An arginine on one of its helices was the landmark of this site on a TIGR02391 family protein, with leucines beside it and an arginine-bearing loop nearby. The binder was an antibody Fv. Binding was never measured, and every structure and outcome described here was computed.

Target sequence: MNWEELHPKVRQLAEERFNNNFYADAISMTLREVNSIVKAEILRLTGTEYDGINLMRQAFGFQYNNGNLERNARILFVPDLTTESRRNIQDGYRNIFVGAMSAIRNPKAHENMNPDESKTRHLLQLSSLLFIKLEEAGLQIPVE

Starting Fv: VH: QVQLLESGAELARPGASVKLSCKASGYTSTSSSAQWVRQRPGQGLEWIGAIDLINGPTRYSQKFKGKATLTADTSSSTASMQLSSLASEDSAVYYCARVESLGEYWGQGTSVTVSS VL: DIQMTQSPSSLSASLGGKVTITCKANQDIGLGVAWYQHKPGKGPRLLIYYSSRLESGISSRFSGSGSGRDYSFSISNLEPEDAATYYCLQLETDPWTFGGGTKLEIK

Computed backbone of the complex, before any changes:
Amino acid sequence: MNWEELHPKVRQLAEERFNNNFYADAISMTLREVNSIVKAEILRLTGTEYDGINLMRQAFGFQYNNGNLERNARILFVPDLTTESRRNIQDGYRNIFVGAMSAIRNPKAHENMNPDESKTRHLLQLSSLLFIKLEEAGLQIPVE
Amino acid sequence: QVQLLESGAELARPGASVKLSCKASGYTSTSSSAQWVRQRPGQGLEWIGAIDLINGPTRYSQKFKGKATLTADTSSSTASMQLSSLASEDSAVYYCARVESLGEYWGQGTSVTVSS
Amino acid sequence: DIQMTQSPSSLSASLGGKVTITCKANQDIGLGVAWYQHKPGKGPRLLIYYSSRLESGISSRFSGSGSGRDYSFSISNLEPEDAATYYCLQLETDPWTFGGGTKLEIK
């Protein structure tokens, strides 16, 4: 595993677990932290605690109808939503975060989460991308 | 640029209710919430509650459950707080804020005085 | 409830000087604190959030740090307009709680 190529937060949460073959736990810890970071920002912005799939929809979702932006995203991966390309990028990353919560972080994950080392490396790389995107959107990712 | 216009000072009798309002201008379609804070004479700030302006959920500090009721009217860009069963300890300056990803905007405060 | 113990309750400092204010939580607050400035007749003003992140448009003379239970806020190169009451705020758990405040006087 080349930890230096991953977001430092992934290494902080996953290296020891990965080295001891706790693969499902390593993945779970990174995605719980993604959820926690987004939850805290949405709680700060809205005063309401959301979680998981709904949290990612509340954070990154927007509503664009008939040439009008009716609801802006609360956390943006792009400078604004004035172009179709930017709207597609925003919605694409929303779907990636939602998918990570539904398919990987899911509380029933132990039925689907018996990954070998190779699959674990791929999922930790996905987690790394999620942390990178959150930093690009202006959120702080504290590394201890 | 967002500006908040709060309702004027209130003088009330014990047991009465008052409704404070906080109107935003400067196109706040991106506001995530309205939040309320108070300061009693000689005291620090107290958080009262928040309302999610997109979805409608409210949240209250335990101290203010049953005391404060938060509402919003998106068409007029107005958030409101009703204070019920007023007592002398509710005499304070009440602040509203609009919280957005681009910043927080606070009103100047509304004085509520409860006197017998 | 998370209790935020803010120290000192008041202090006085000279122009061009530096002050440091602390907040201590009675339990860990993982995402840290926000710091607000409050002047009489005006609404509160957000200076710092997530313990160390400067709000847009706020002078870099303001800074914050800390983790776990212990948080600090500093103002360097004090100016007359820094006279105010300063509050920490935790957003980790319900209810959101302010510290008791620190009244800063500039002499």

Numbering runs sequentially along each chain rather than by an antibody scheme. Binder residues are labelled VH or VL, and unlabelled residues belong to the target.

In the starting model, that helical arginine, Arg44, lay against VL Tyr49 and VL Leu91. VH Ser33 hydrogen-bonded to the backbone of Leu45, and VH Asp52 formed a salt bridge with Arg74 in the loop.

## Trial 1: VH 30, 35 and 50

Should the binder carry VH T30I/Q35E/A50V, the prediction ran, its affinity would fall below that of the starting design. VH Ile30 in CDR-H1 rested against Asn72 as threonine had, and VH Val50 in CDR-H2 made firmer contact with Gly47. VH Gln35 had grazed Arg44, Leu45 and Gly47, whereas the glutamate found no steady partner on the target. An unpaired charge near the interface may have been costly, though it was not tested alone. The starting design remained the current lead.

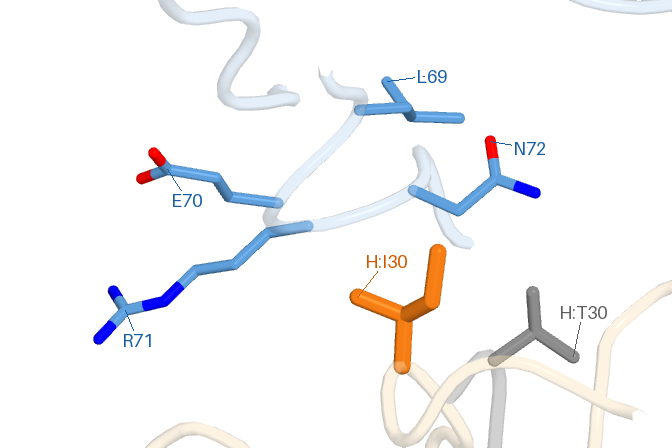
VH T30I near Arg71 and Asn72, with the old side chain gray, the new one orange and target residues blue. Each close-up shows one of several predicted models, with close polar atoms joined by dashes; the discussion ignores those that don't recur across predictions.

## Trial 2: VH 33 and 59, VL 91

The call for VH S33V/R59K with VL L91W was that predicted binding went sharply down. VH Ser33 had bonded to the Leu45 backbone, VH Arg59 had lain against Gly47, and VL Leu91 against Arg44. The variant could not be placed reliably. Losing a hydroxyl or crowding the helix with tryptophan were possible causes, and none of the replacements was kept.

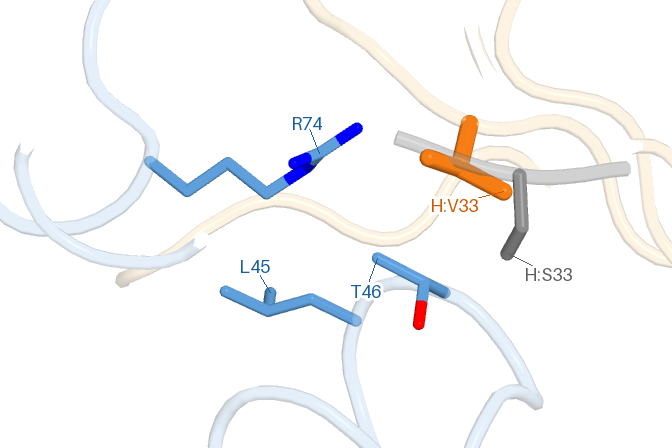
VH S33V with Leu45, Thr46 and Arg74.

## Trial 3: VL 31, 32 and 53

The modelled outcome of VL L31K/G32A/R53Y for engagement of the target was an improvement. In CDR-L2, VL Arg53 had reached Gly138 and Gln140. The tyrosine instead lay across Ile37 and Ala40 and hydrogen-bonded to Ser36, its ring and hydroxyl plausibly suiting this partly nonpolar helix face. In CDR-L1, VL Lys31 gave up the leucine's contact with Ala40, and VL Ala32 brushed Leu43.

The whole pose also shifted, bringing the VH Glu100 backbone to Arg44 and VH Asn55 to Arg71 and Arg74, so the tyrosine could not take sole credit. This variant became the current lead.

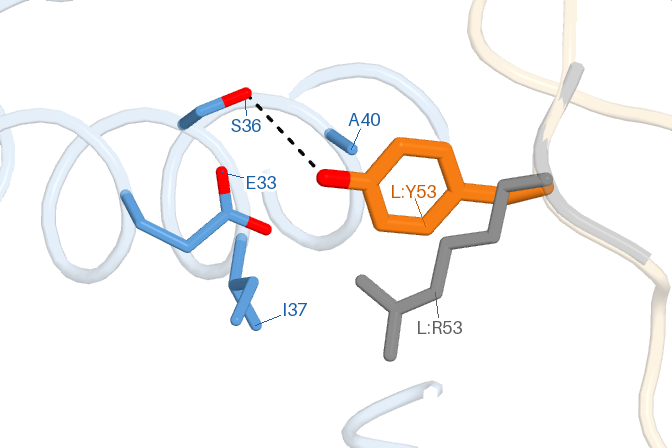
VL R53Y with Glu33, Ser36, Ile37 and Ala40, the old binder superimposed on the new pose.

## Trial 4: VH 29, VL 50

The variant VH S29D with VL Y50N led to a large loss of predicted affinity. VL Tyr50 had covered Lys39, Ala40 and Leu43, while VH Ser29 had no lasting target contact. No dependable pose emerged. Asparagine cannot supply the broad surface of a ring, which made it the likelier cause. The current lead stood.

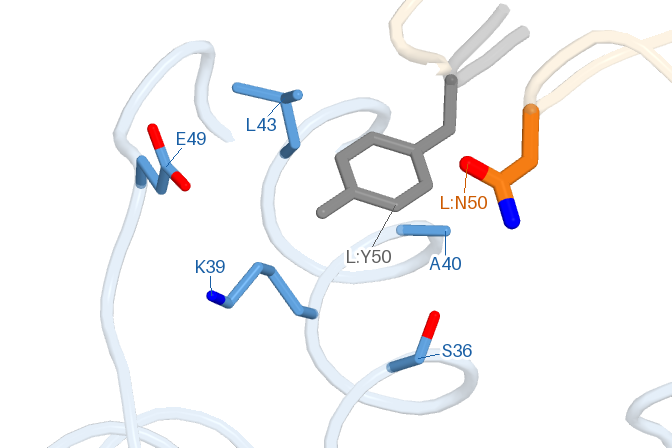
VL Y50N with Lys39, Ala40 and Leu43.

## Trial 5: VH 30, 32 and 59

VH T30Y/S32W/R59S was a heavy loss for computed binding and was discarded. VH Ser32 had hydrogen-bonded to Arg74 and the Leu45 backbone, VH Arg59 had bonded to Thr48, and VH Thr30 had skimmed Leu76. The new complex was too uncertain to read. Large rings may not have fitted between helix and loop, or the short VH Ser59 may have left Thr48 out of reach.

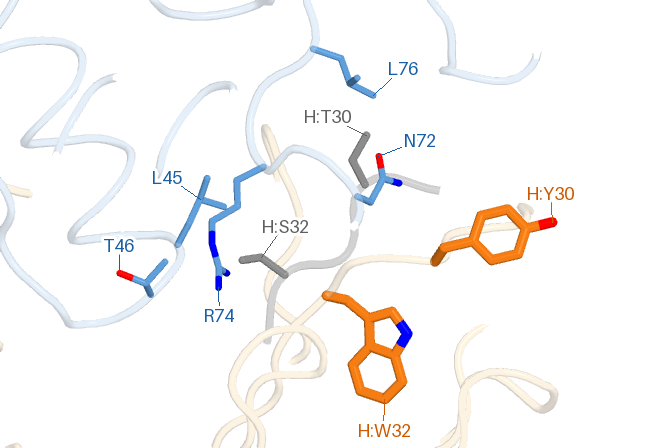
VH T30Y/S32W near Leu45, Arg74 and Leu76, the variant superimposed on the earlier pose.

## Trial 6: VH 59 and 100, VL 56

Should the binder carry VH R59S/E100I with VL S56N, its affinity was expected to fall steeply. Beforehand, VH Arg59 had bonded to Thr48, the VH Glu100 backbone to Arg44, and VL Ser56 had just reached Gln140. No trustworthy arrangement replaced these contacts, and the current lead was retained. Removal of VH Arg59 recurred from trials 2 and 5, casting suspicion on it without isolating it.

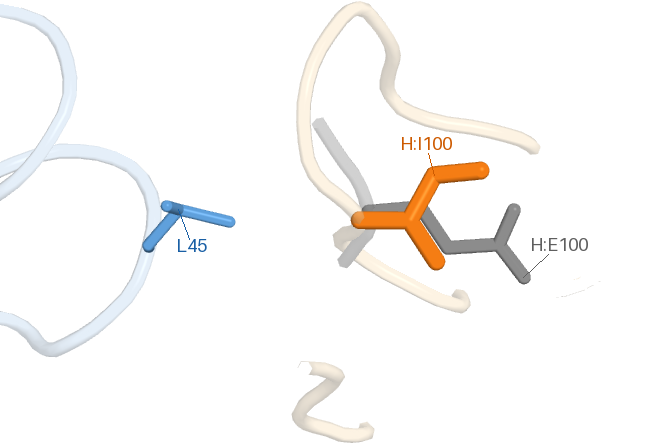
VH E100I beside Leu45.

## Trial 7: VH 33

For VH S33T, the call was that modelled binding went up. Threonine preserved the serine's hydrogen bond to the Leu45 backbone, while bonds from VH Ser32 to Arg74 and from VL Tyr53 to Ser36 disappeared. The contacts therefore did not explain the gain, although a branched side chain might hold its hydroxyl more steadily. The replacement was carried forward.

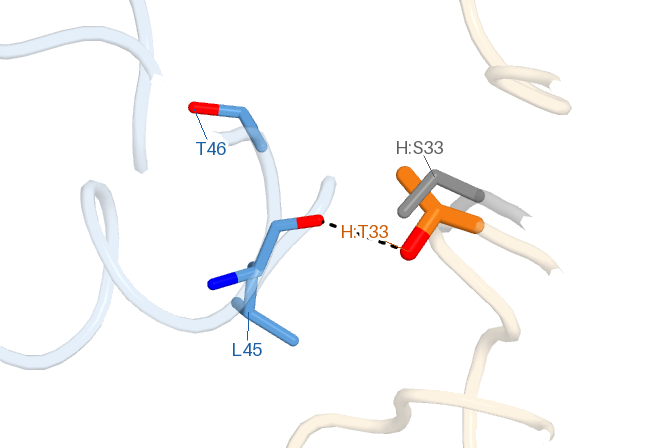
VH S33T with Leu45 and Thr46.

## Trial 8: VH 55, VL 92

The predicted outcome of VH N55D with VL E92K was improved engagement. In CDR-H2, aspartate turned the neutral asparagine's contacts with Arg71 and Arg74 into salt bridges. In CDR-L3, VL Glu92 had sat near the similarly charged Glu49, and lysine exchanged that repulsion for an ion pair. Better charge matching probably accounted for the gain, though the share of each replacement was unknown. Both entered the current lead.

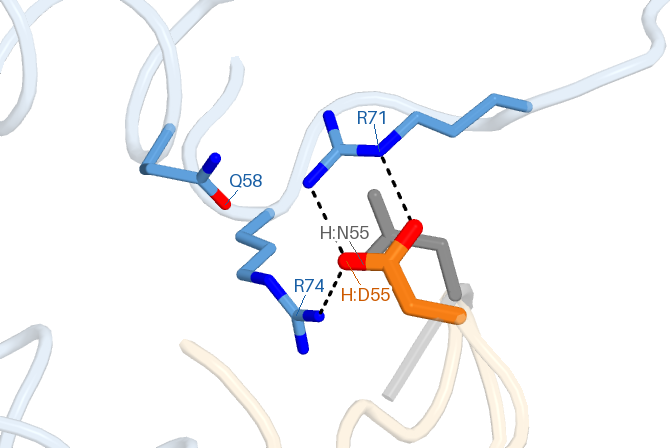
VH N55D with Gln58, Arg71 and Arg74.

## Trial 9: VH 30, 101 and 102

The variant VH T30A/S101I/L102G gave approximate parity in predicted affinity. In CDR-H3, VH Ile101 nestled among Glu41, Leu45, Arg74, Ile75, Gly138 and Leu139, where serine had made only glancing contact. VH Gly102 bonded through its backbone to Glu41 and Gln140, whereas leucine had no steady partner. However, VH Ala30 lost the threonine's hydrogen bond to Asn72, and VH Ser32 let go of Leu45 and Arg74. Gains and losses may have cancelled, and the current lead was unchanged.

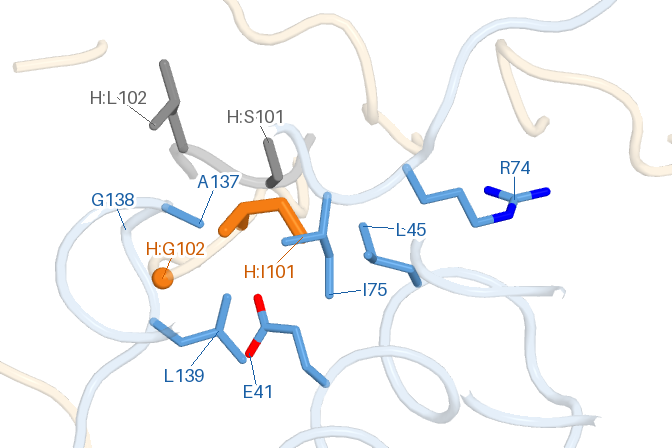
VH S101I/L102G with Glu41, Leu45, Ile75 and Leu139.

## Trial 10: VH 57 and 102, VL 55

VH P57R/L102G with VL E55M was a gain for computed binding. VH Gly102 again offered its backbone to Glu41, and the neighbouring VH Gly103 backbone now bonded to Arg44, suggesting that CDR-H3 settled closer without the leucine. VL Met55 lay against Arg44 in place of the glutamate's salt bridge. VH position 57 made no steady target contact before or after. Although VH Asp55 lost its bridge to Arg71, this combination became the current lead.

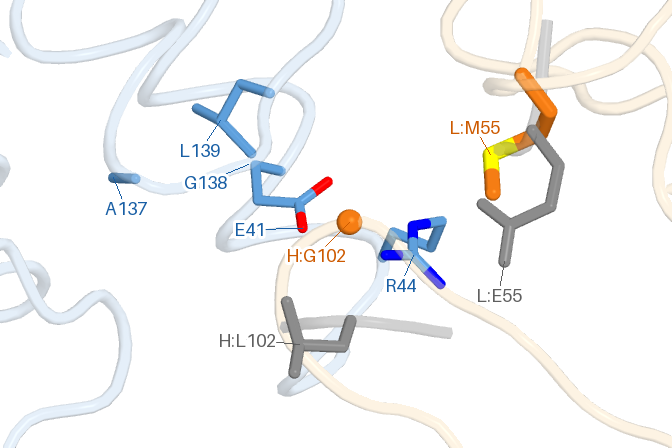
VH L102G and VL E55M with Glu41 and Arg44.

## Trial 11: VH 29 and 101, VL 55

Should the binder carry VH S29V/S101T with VL M55E, its affinity was predicted to fall. The restored VL Glu55 neither recovered its salt bridge nor kept the methionine's contact with Arg44, perhaps leaving its charge uncompensated. VH Thr101 stayed against Ile75 and added a bond to the Arg74 backbone, while VH Val29, like the serine, had no steady target contact. The replacements were dropped.

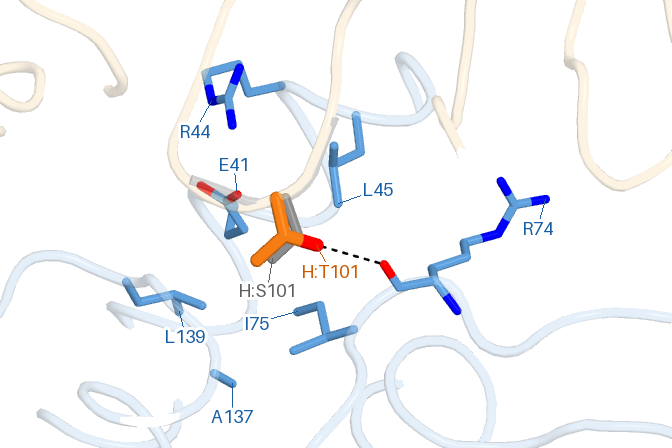
VH S101T with Arg74 and Ile75.

## Trial 12: VH 30 and 54, VL 55

The call for VH T30A/I54L with VL M55A was that predicted binding stayed about flat. VH Ala30 left Leu76 and merely brushed Asn72, while VH Leu54 added Asn72 to the isoleucine's contacts with Arg71 and Arg74. VL Ala55 no longer reached Arg44. The methionine thus appeared dispensable, hinting that the absence of glutamate mattered more. The current lead was kept.

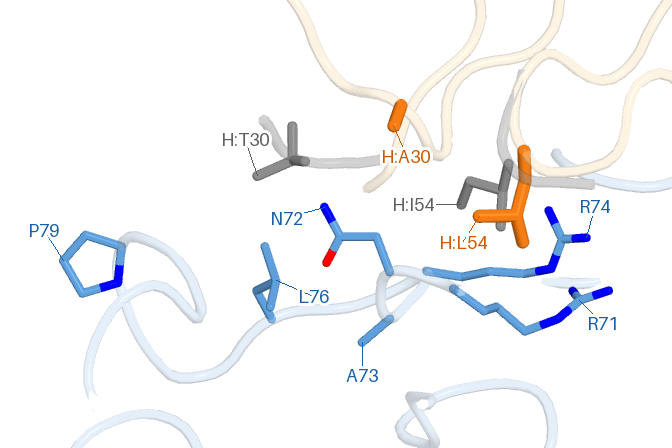
VH T30A/I54L with Arg71, Asn72, Arg74 and Leu76.

## Trial 13: VH 54

The modelled outcome of VH I54L alone was essentially no change in engagement. Leucine again touched Asn72 as well as Arg71 and Arg74. Elsewhere, VH Val99 met Arg44, and VH Asp55 lost its salt bridge to Arg74. Either isomer seemed able to cover the arginines' aliphatic stems, and the current lead retained isoleucine.

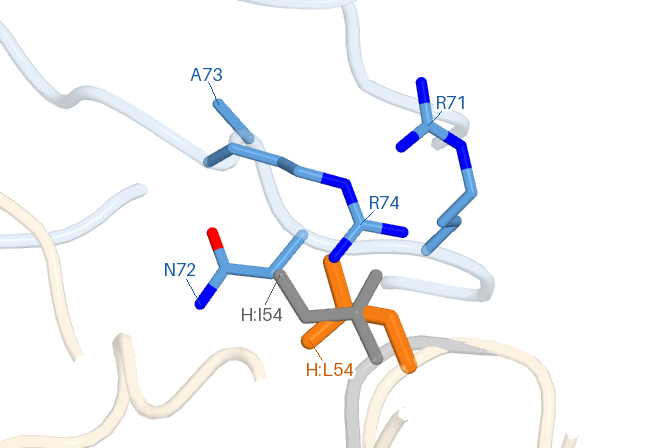
VH I54L with Arg71, Asn72 and Arg74.

## Trial 14: VH 30, 54 and 100

The variant VH T30P/I54L/E100I came out near parity in predicted affinity and was not adopted. VH Pro30 kept the contact with Leu76 and added Asn72, while VH Leu54 traded Arg71 for Asn72. VH Ile100 bonded to Arg44 just as glutamate had, since a backbone hydrogen bond can survive a change of side chain. This argued against VH E100I alone having caused the loss in trial 6.

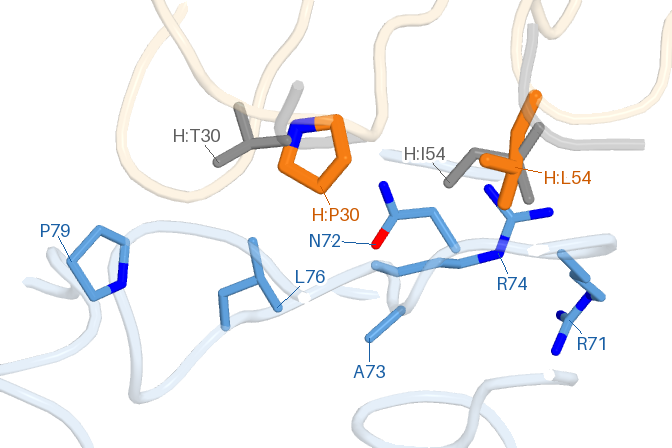
VH T30P/I54L with Asn72, Arg74 and Leu76.

## The resulting design

The best design overall came from trial 10 and was predicted to bind far better than the start, with a confidently modelled interface. It carried VH S33T/N55D/P57R/L102G and VL L31K/G32A/R53Y/E55M/E92K.

Final Fv: VH: QVQLLESGAELARPGASVKLSCKASGYTSTSSTAQWVRQRPGQGLEWIGAIDLIDGRTRYSQKFKGKATLTADTSSSTASMQLSSLASEDSAVYYCARVESGGEYWGQGTSVTVSS VL: DIQMTQSPSSLSASLGGKVTITCKANQDIGKAVAWYQHKPGKGPRLLIYYSSYLMSGISSRFSGSGSGRDYSFSISNLEPEDAATYYCLQLKTDPWTFGGGTKLEIK

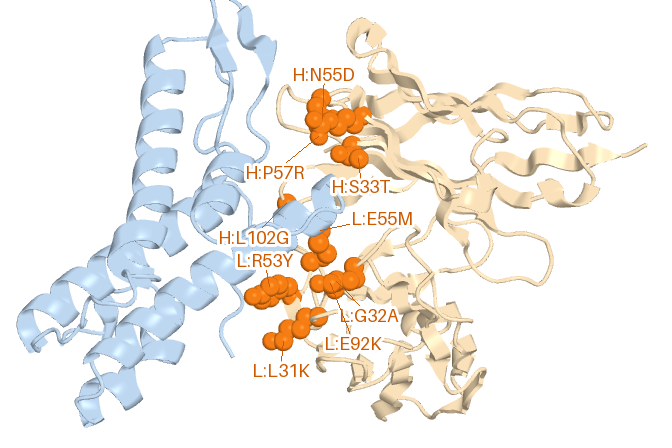
The final complex, with the target pale blue, the binder pale orange and side chains that differ from the start as orange spheres.

Along the target helix, the predictions favored tyrosines at VL 49, 50 and 53 around Ala40, and threonine at VH 33 against the Leu45 backbone, the only gain traced to a single replacement. Arg44 was best accommodated by the CDR-H3 backbone and a salt bridge from VH Glu104, with glycine at VH 102 and an uncharged residue at VL 55. At the target loops, the favored design matched charges, with aspartates at VH 52 and 55 facing Arg74 and lysine at VL 92 facing Glu49. Isoleucine or leucine served at VH 54, and VH 30 tolerated alanine or proline.

On the evidence of combined replacements only, the predictions favored keeping VH Arg59, the ring at VL 50 and the hydroxyl at VH 33, and avoiding tryptophan at VH 32 or VL 91 and glutamate at VH 35, VL 55 or VL 92.